Client: The target is a YdgH/BhsA/McbA-like domain-containing protein, or possibly one domain of it.

Its sequence is: MAMRRFTPLLLALLLGGCSVLQGTPEAPPPKTDRPQEIQKNQTEGLQKIGTVSTMIYGSPMDVEADIKAKVTAAKADYYVIVMIDDTMVPGQWYSQAIMYRKP

The starting minibinder, of 66 residues, is: SSGGEEDDIEELMMLRFFEKNGISPKTAEVLAAEVAAADDDDDDNEIVVVLKNYYKLRLRKAAAAQ

Folding the sequences together gives this model.
């Protein structure tokens, strides 16, 4: 920051650039001890570490629990669900998720 | 693993996903082969991720048949 008299303007330009990026990429939530579900627009800067899939009988909560178990076992910090469906076999859920780690 | 019925159900689930996204089963097979042939690491696209997993499932089923 070499331009001292225009430092607030320079910050406004940086924030203005971030304003243009609102509704596009945004930061993931702070890392916690457990993997957190995020949206695709929150994945910039994260390291993709793989994908997982699950197919189980039960409720949506059972599917979510199984996904969380698999992403926890993979030591992921975040995951994005790319599909979740039970319409082919009612009561049997299928889901795929992308796993991420914060560098 | 020798769960042929589970693999068949998993395949149908992915084909259902493709149909919901306007991708016929024939198109999905072509796109899955193209994604596999490309040396790409763009797994963030939801459809590409499912196509890659569909291709892997097809390979797993083909290997089990040999």
């Amino acid at each position: 920051m070499a331009m001292r008299r225009f430092t607030p303007l320079l910050l406004a330009l940086l924030l203005g650039g971030c304003s243009v990026l609102q509704g596009t990429p945004e930061a993931p939530p702070p890392k916690t001890d457990r993997p957190q579900e995020i949206q695709k627009n929150q994945t910039e800067g994260l390291q993709k570490i793989g994908t997982v899939s699950t197919m189980i009988y039960g409720s949506p909560m059972d599917v979510e629990a199984d996904i969380k178990a698999k992403v926890t076992a993979a030591k992921a910090d975040y995951y994005v669900i790319v599909m979740i469906d039970d319409t082919m076999v009612p009561g049997q859920w299928y889901s795929q998720a992308i796993m991420y780690r914060k560098p | 693993s020798s769960g042929g019925e589970e693999d068949d159900i998993e395949e149908l689930m992915m084909l259902r996903f493709f149909e919901k996204n306007g991708i016929s089963p024939k198109t999905a097979e072509v796109l899955a082969a193209e994604v596999a042939a490309a040396d790409d690491d763009d797994d963030d696209n939801e459809i590409v991720v499912v196509l890659k997993n569909y291709y892997k499932l097809r390979l797993r089923k083909a290997a089990a048949a040999q």

Where do they meet?

Consultant: The site lies on the target's strands and nearby loops. It offers nonpolar surface at M55, V82, M83, M88 and I98, aromatic rings at Y94 and Y100, and polar or charged groups including K40, K48, D85, T87 and Q96. The binder faces it with its first and third helices and the loop before the third. All structures and outcomes here are computed, so experiments might show something different.

Client: We'll call the best design so far the template and compare each variant with it. What does the binder mutation D43V do?

Consultant: Computed binding goes up, and this variant becomes the template. In the binder's loop, D43 only grazes target K48, whereas V43 makes a backbone hydrogen bond to it. Binder D44 also gains packing against target K40 and Y100. Valine's side chain cannot form hydrogen bonds, so it may help by changing how the loop sits.

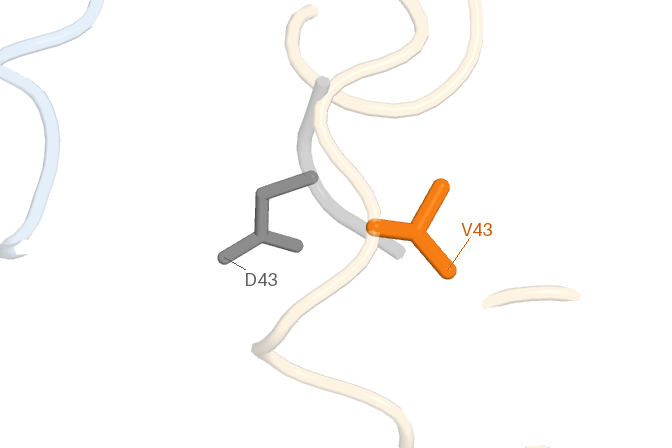
D43V, with the old binder overlaid on the new pose; old side chains are gray, new ones orange and target residues blue, though none is near enough to appear here. In every panel, a dashed line is a polar contact in that particular model; the discussion ignores those that don't recur across predictions.

Client: What about F17R, I23Y and V43W together?

Consultant: The model finds this variant far less likely to bind. In the template, first-helix F17 rests on target V82 and M83, V43 bonds to target K48, and loop residue I23 has no stable contact. The variant cannot be placed reliably. A charge against that nonpolar patch is a plausible cause, but the mutations are not separated.

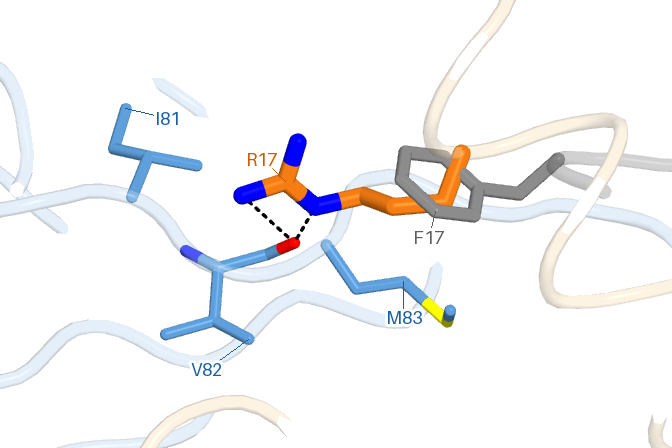
F17R beside target I81, V82 and M83.

Client: And D7E, in the first helix?

Consultant: The predicted effect is negative, so D7 stays. Neither acid touches the target consistently. Binder E34 gains a hydrogen bond to target T7, but the contacts don't explain the decline.

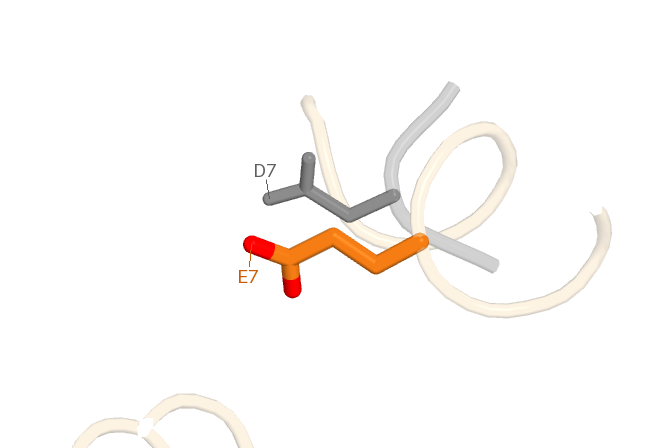
D7E, with no target residue near enough to draw.

Client: How do L12V, E34Q and V35Y fare?

Consultant: Computed binding goes down sharply. The template's L12 lies against target M88; in its second helix, E34 meets target F6 and V35 has no lasting partner. A shorter valine might lose reach, or the bulky tyrosine might disturb the fold, but there is no dependable pose to judge from.

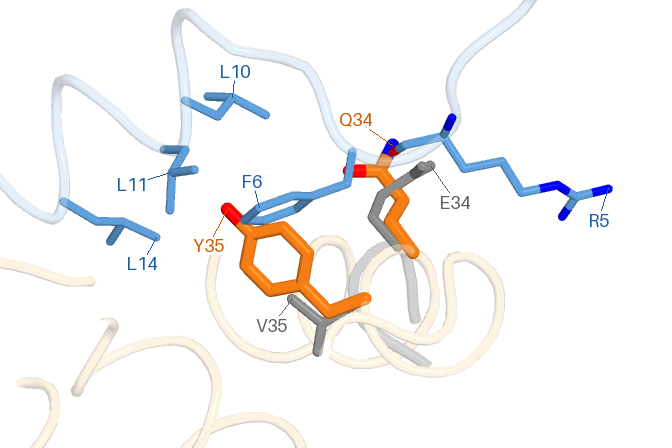
E34Q and V35Y overlaid on the earlier pose, near target R5, F6, L10, L11 and L14.

Client: What happens with the loop mutations I23T, D42E and N45I?

Consultant: This variant is less likely to bind, by the model. Binder positions 23 and 45 have no regular partners in the template; now T23 brushes target L15 and I45 packs against target L13 and V20. E42 loses the faint touch of D42 on target K48. The pose shifts: binder D44 gains a salt bridge to target K48, but binder D41 loses its backbone bond there, and binder E10 and M13 leave target M55 and D85. The new nonpolar contacts may come at the existing interface's expense.

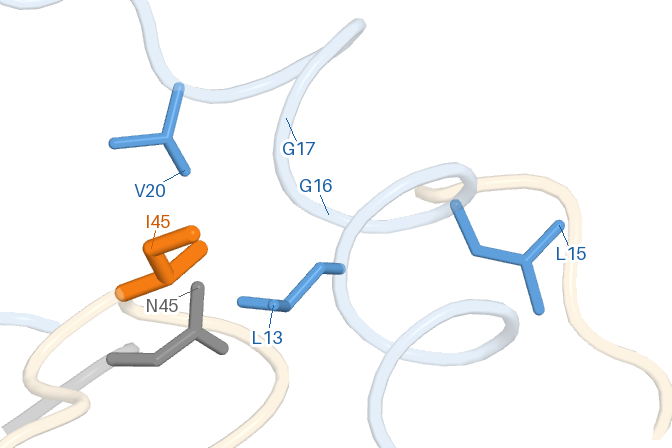
N45I among target L13, L15, G16, G17 and V20.

Client: Suppose I23T comes with F17Q and N53S instead?

Consultant: The predicted effect is strongly negative, and the pose is uncertain. In the template, F17 covers target V82 and M83, while third-helix N53 packs against target Q96 and hydrogen bonds to it. Glutamine lacks the nonpolar ring and serine has less reach, so either could matter, as could I23T.

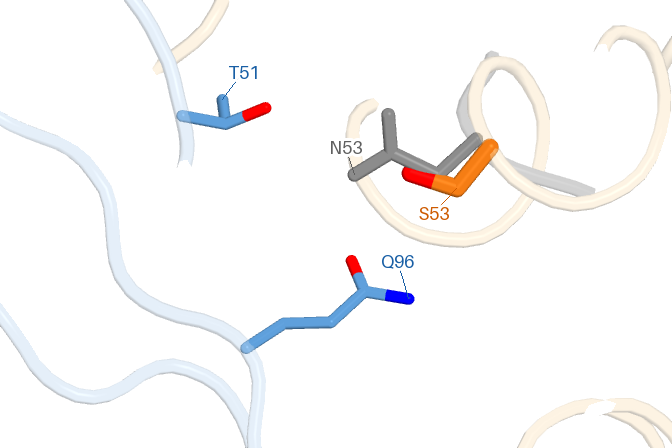
N53S overlaid on the earlier pose, with target T51 and Q96.

Client: What do E34Y, D44A and V48Y give?

Consultant: Computed binding goes far down, with no trustworthy pose. Binder D44 normally forms a salt bridge with target K40, hydrogen bonds to target Y100 and packs against target I98. Alanine's side chain can make neither polar bond. The tyrosines may contribute too, replacing binder E34, which touches target F6, and binder V48, which has no steady partner.

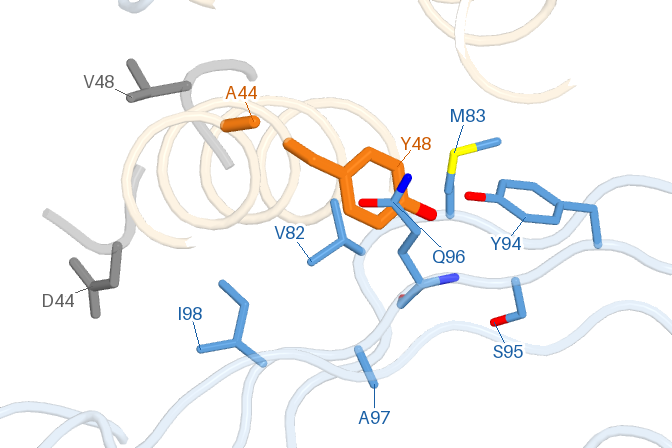
V48Y and D44A overlaid on the earlier pose, with target residues including V82, M83, Y94, Q96 and I98.

Client: How about I9R, R16K and V50I?

Consultant: By the model, that variant is much less likely to bind. Binder R9 keeps the contacts of I9 with target M55 and V89 but loses target Q92. Binder K16 preserves the salt bridge to target D85, yet loses arginine's hydrogen bond to target T87 and its packing on T87 and M88. Binder I50 meets target M83 and Q96 as valine does. Other first-helix contacts with target M55 and M88 disappear, suggesting that this helix sits less well despite some gains elsewhere.

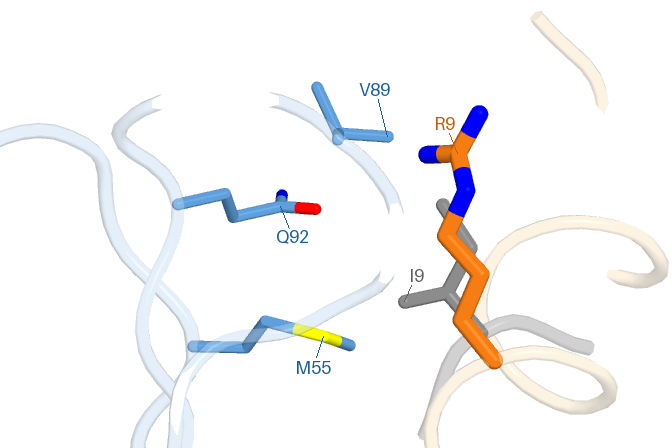
I9R with target M55, V89 and Q92.

Client: What does D44V do alone?

Consultant: Its predicted effect is large and negative, and no reliable pose emerges. This isolates binder D44. Valine is similar in size but lacks the carboxylate that pairs with target K40 and accepts a hydrogen bond from target Y100, so those bonds probably help anchor the loop.

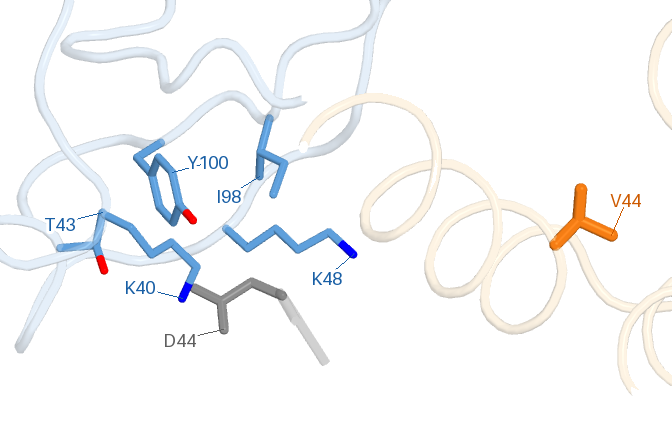
D44V overlaid on the earlier pose, near target K40, T43, K48, I98 and Y100.

Client: And E19K, N45D and E46P?

Consultant: Computed binding goes up, and all three enter the template. Binder position 19 still has no stable contact, D45 now grazes target K40, and P46 packs against target K40 and V82 as E46 does. Binder I9 and M13 gain packing on target T87, and binder R16 bonds to the backbone of target D86, although some packing on target M55, M88 and K40 is lost. Proline may suit the start of the third helix, but no single mutation can take the credit.

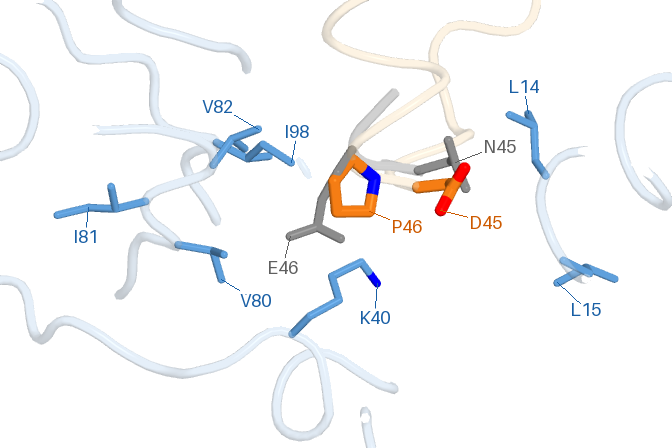
E46P and N45D with target residues including K40, V80, V82 and I98.

Client: From that template, what does P46L do?

Consultant: It makes the design far less likely to bind, by the model. Binder L46 keeps target K40 but loses target V82. The salt bridge from binder R16 to target D85 also goes, and binder K52 comes near the like charge of target K48. The branched leucine may fit poorly and displace the binder.

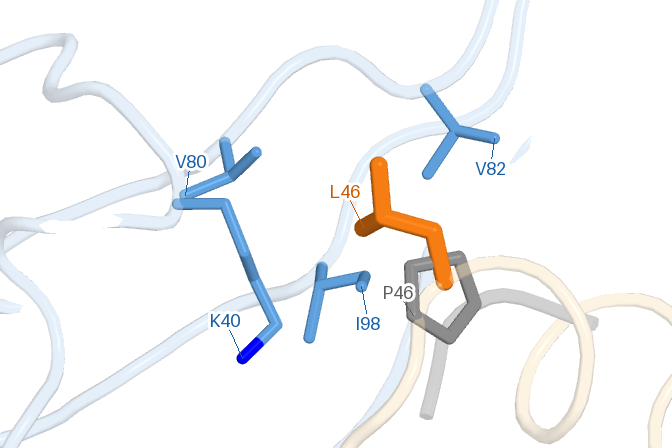
P46L beside target K40, V80, V82 and I98.

Client: What about V43D, V48Y and V49H?

Consultant: Computed binding goes down steeply, and the model cannot settle on a pose. V43D undoes the mutation that brought a backbone bond to target K48. V49H puts a polar ring where binder V49 rests on target I98, and V48Y adds bulk at a position without regular target contact. Any of them could contribute.

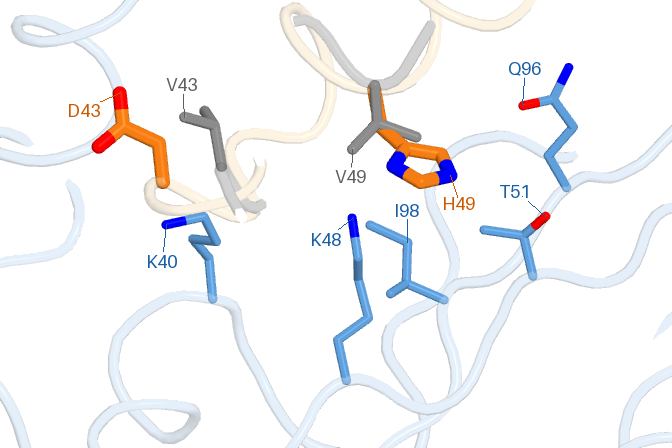
V49H and V43D with target K40, K48, T51, Q96 and I98.

Client: How do G3P, L12M and V35A turn out?

Consultant: The predicted effect is positive, making this the new template. Binder M12 lies on target M88 as L12 does, while binder positions 3 and 35 have no consistent contact before or after. Flexible methionine might fit better, or the others might steady their helices; the contacts don't reveal the cause.

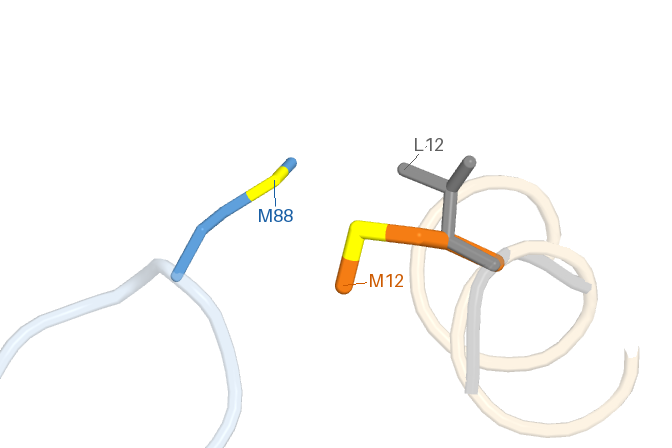
L12M next to target M88.

Client: What is the effect of V49S?

Consultant: Computed binding goes down a long way. Binder S49 still touches target I98 and adds a hydrogen bond to target K48. However, binder D41 loses its backbone bond to that lysine, and binder E6 and I9 lose target M55 and M88, respectively. A new hydrogen bond apparently cannot replace valine's nonpolar bulk.

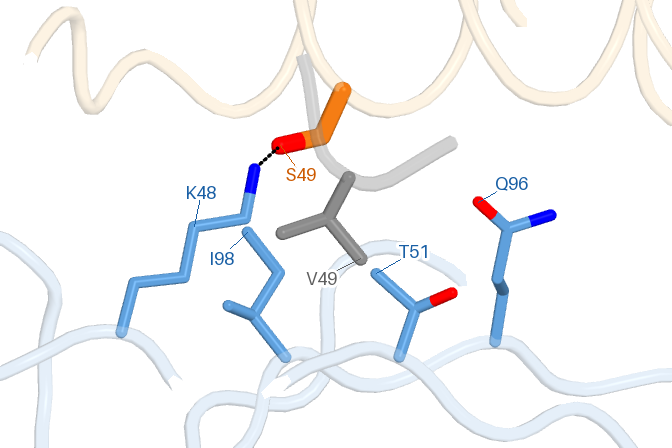
V49S with target K48, T51, Q96 and I98.

Client: And K20R, V50I and N53D together?

Consultant: The model rates this variant much less likely to bind and gives no firm placement. The template's K20 pairs with target D85, its V50 sits on target M83, and its N53 hydrogen bonds to target T51 and Q96. Each mutation looks conservative, but extra bulk or a new negative charge could upset closely fitted contacts.

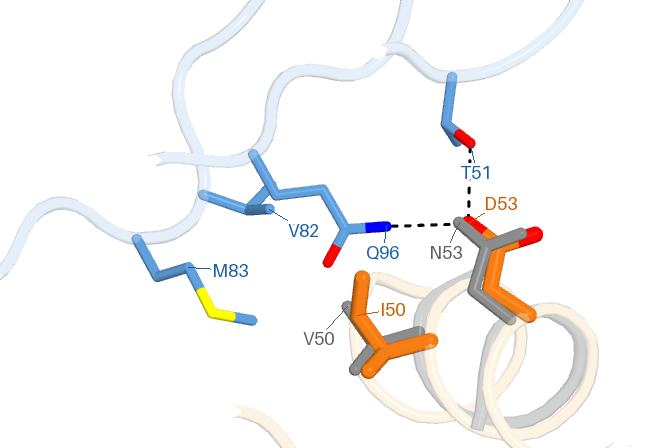
V50I and N53D near target T51, V82, M83 and Q96.

Client: What if P46E restores the starting residue?

Consultant: Computed binding is essentially unchanged, and the template keeps P46. Both residues pack against target K40 and V82, though binder I9 loses target M88. Proline therefore seems dispensable here. Both tolerated residues keep the V82 contact that leucine loses.

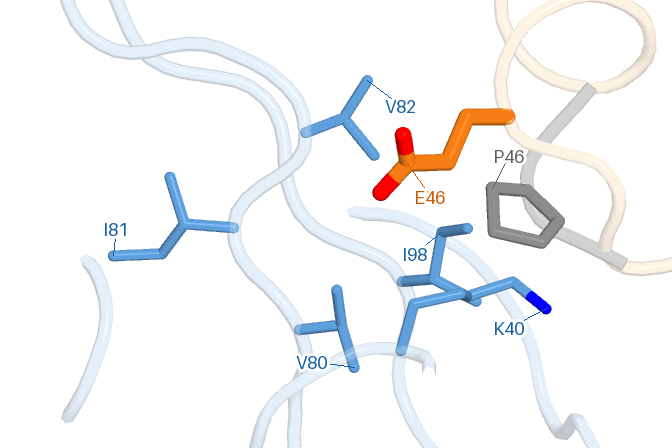
P46E with target K40, V80, I81, V82 and I98.

Client: What does R16A do?

Consultant: The predicted effect is heavily negative. Binder R16 makes a salt bridge to target D85 and a hydrogen bond to the backbone of target D86; alanine merely brushes target M88. Binder I9 and M13 also lose target T87. New packing elsewhere does not compensate, suggesting that arginine's long, charged side chain holds the helix against this region.

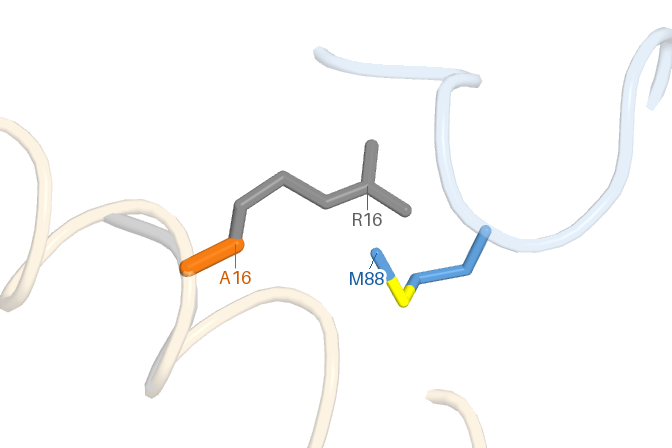
R16A near target M88, with the old binder overlaid on the new pose.

Client: How about K20M, D44E and D45P?

Consultant: Computed binding goes down greatly, leaving no credible pose. K20M removes a charge that pairs with target D85. D44E lengthens a side chain that bonds to target K40, T43 and Y100, and D45P restricts the loop where it grazes target K40. Loop geometry may matter as well as charge, though the effects cannot be separated.

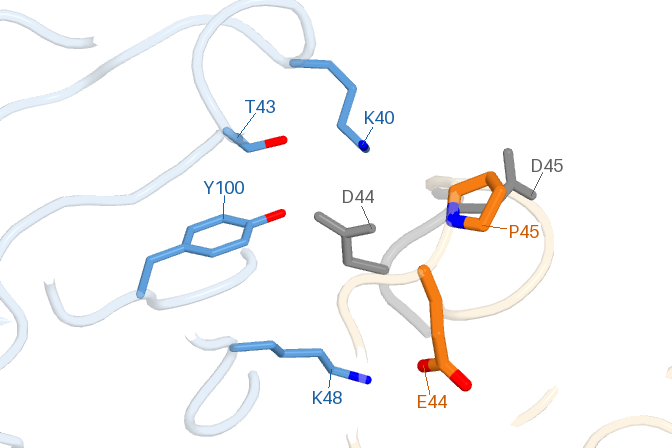
D44E and D45P overlaid on the earlier pose, with target K40, T43, K48 and Y100.

Client: And I9K?

Consultant: That variant is less likely to bind, by the model. Binder I9 packs against target M55, T87 and M88. Lysine keeps only M55 of these and adds a hydrogen bond to target Q92, while binder E6 and V50 lose target M55 and M83. A branched nonpolar side chain seems to suit this methionine-rich patch better.

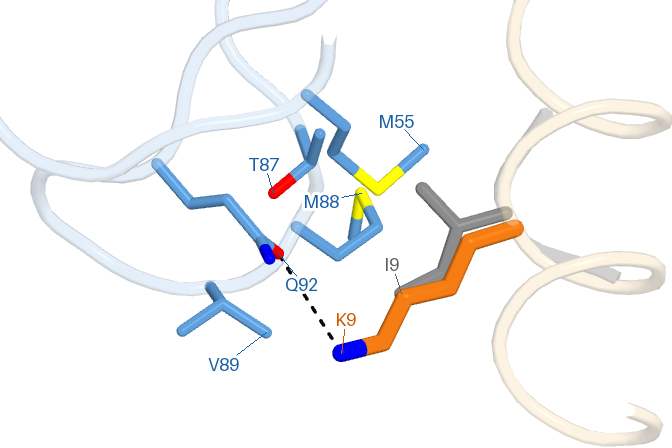
I9K among target M55, T87, M88, V89 and Q92.

Client: Which design comes out best overall?

Consultant: The template carrying G3P, L12M, E19K, V35A, D43V, N45D and E46P. By the model, it is far more likely to bind than the start, and its interface is predicted with confidence.

Its sequence is: SSPGEEDDIEEMMMLRFFKKNGISPKTAEVLAAEAAAADDDDVDDPIVVVLKNYYKLRLRKAAAAQ

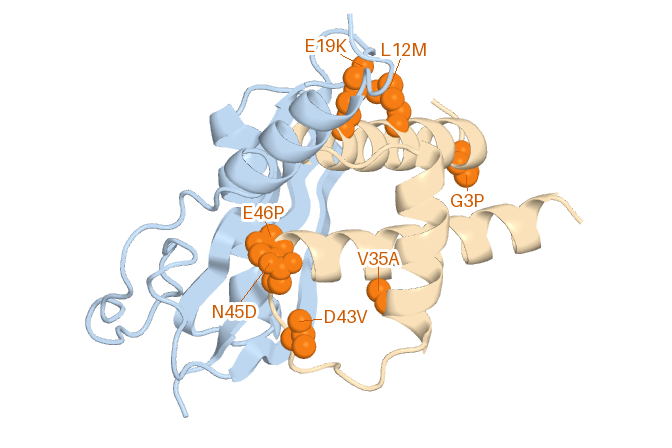
The whole final complex, with the target pale blue, the binder pale orange and side chains that differ from the start as orange spheres.

Client: What does this target want from a binder?

Consultant: On the binder's first helix, the predictions favor nonpolar side chains at 9, 12, 13 and 17, covering target M55, M88, Y94 and M83, with binder E10 hydrogen bonding to target Y94. They favor binder R16 and K20 as positive partners for target D85, with the clearer evidence for R16.

In the binder's loop, they favor V43 for its backbone bond to target K48, and D44 facing target K40, T43 and Y100. On the third helix, they favor proline or glutamate at 46 and valine at 49, against target V82 and I98. Binder V50 on target M83 and binder N53 at target T51 and Q96 look worth keeping, although, like binder F17 and K20, they change only alongside other mutations.

The predictions argue against lysine at binder position 9, alanine at 16, loss of the acid at 44, leucine at 46 and serine at 49. At 9 and 49 in particular, they prefer the existing nonpolar packing to an added hydrogen bond.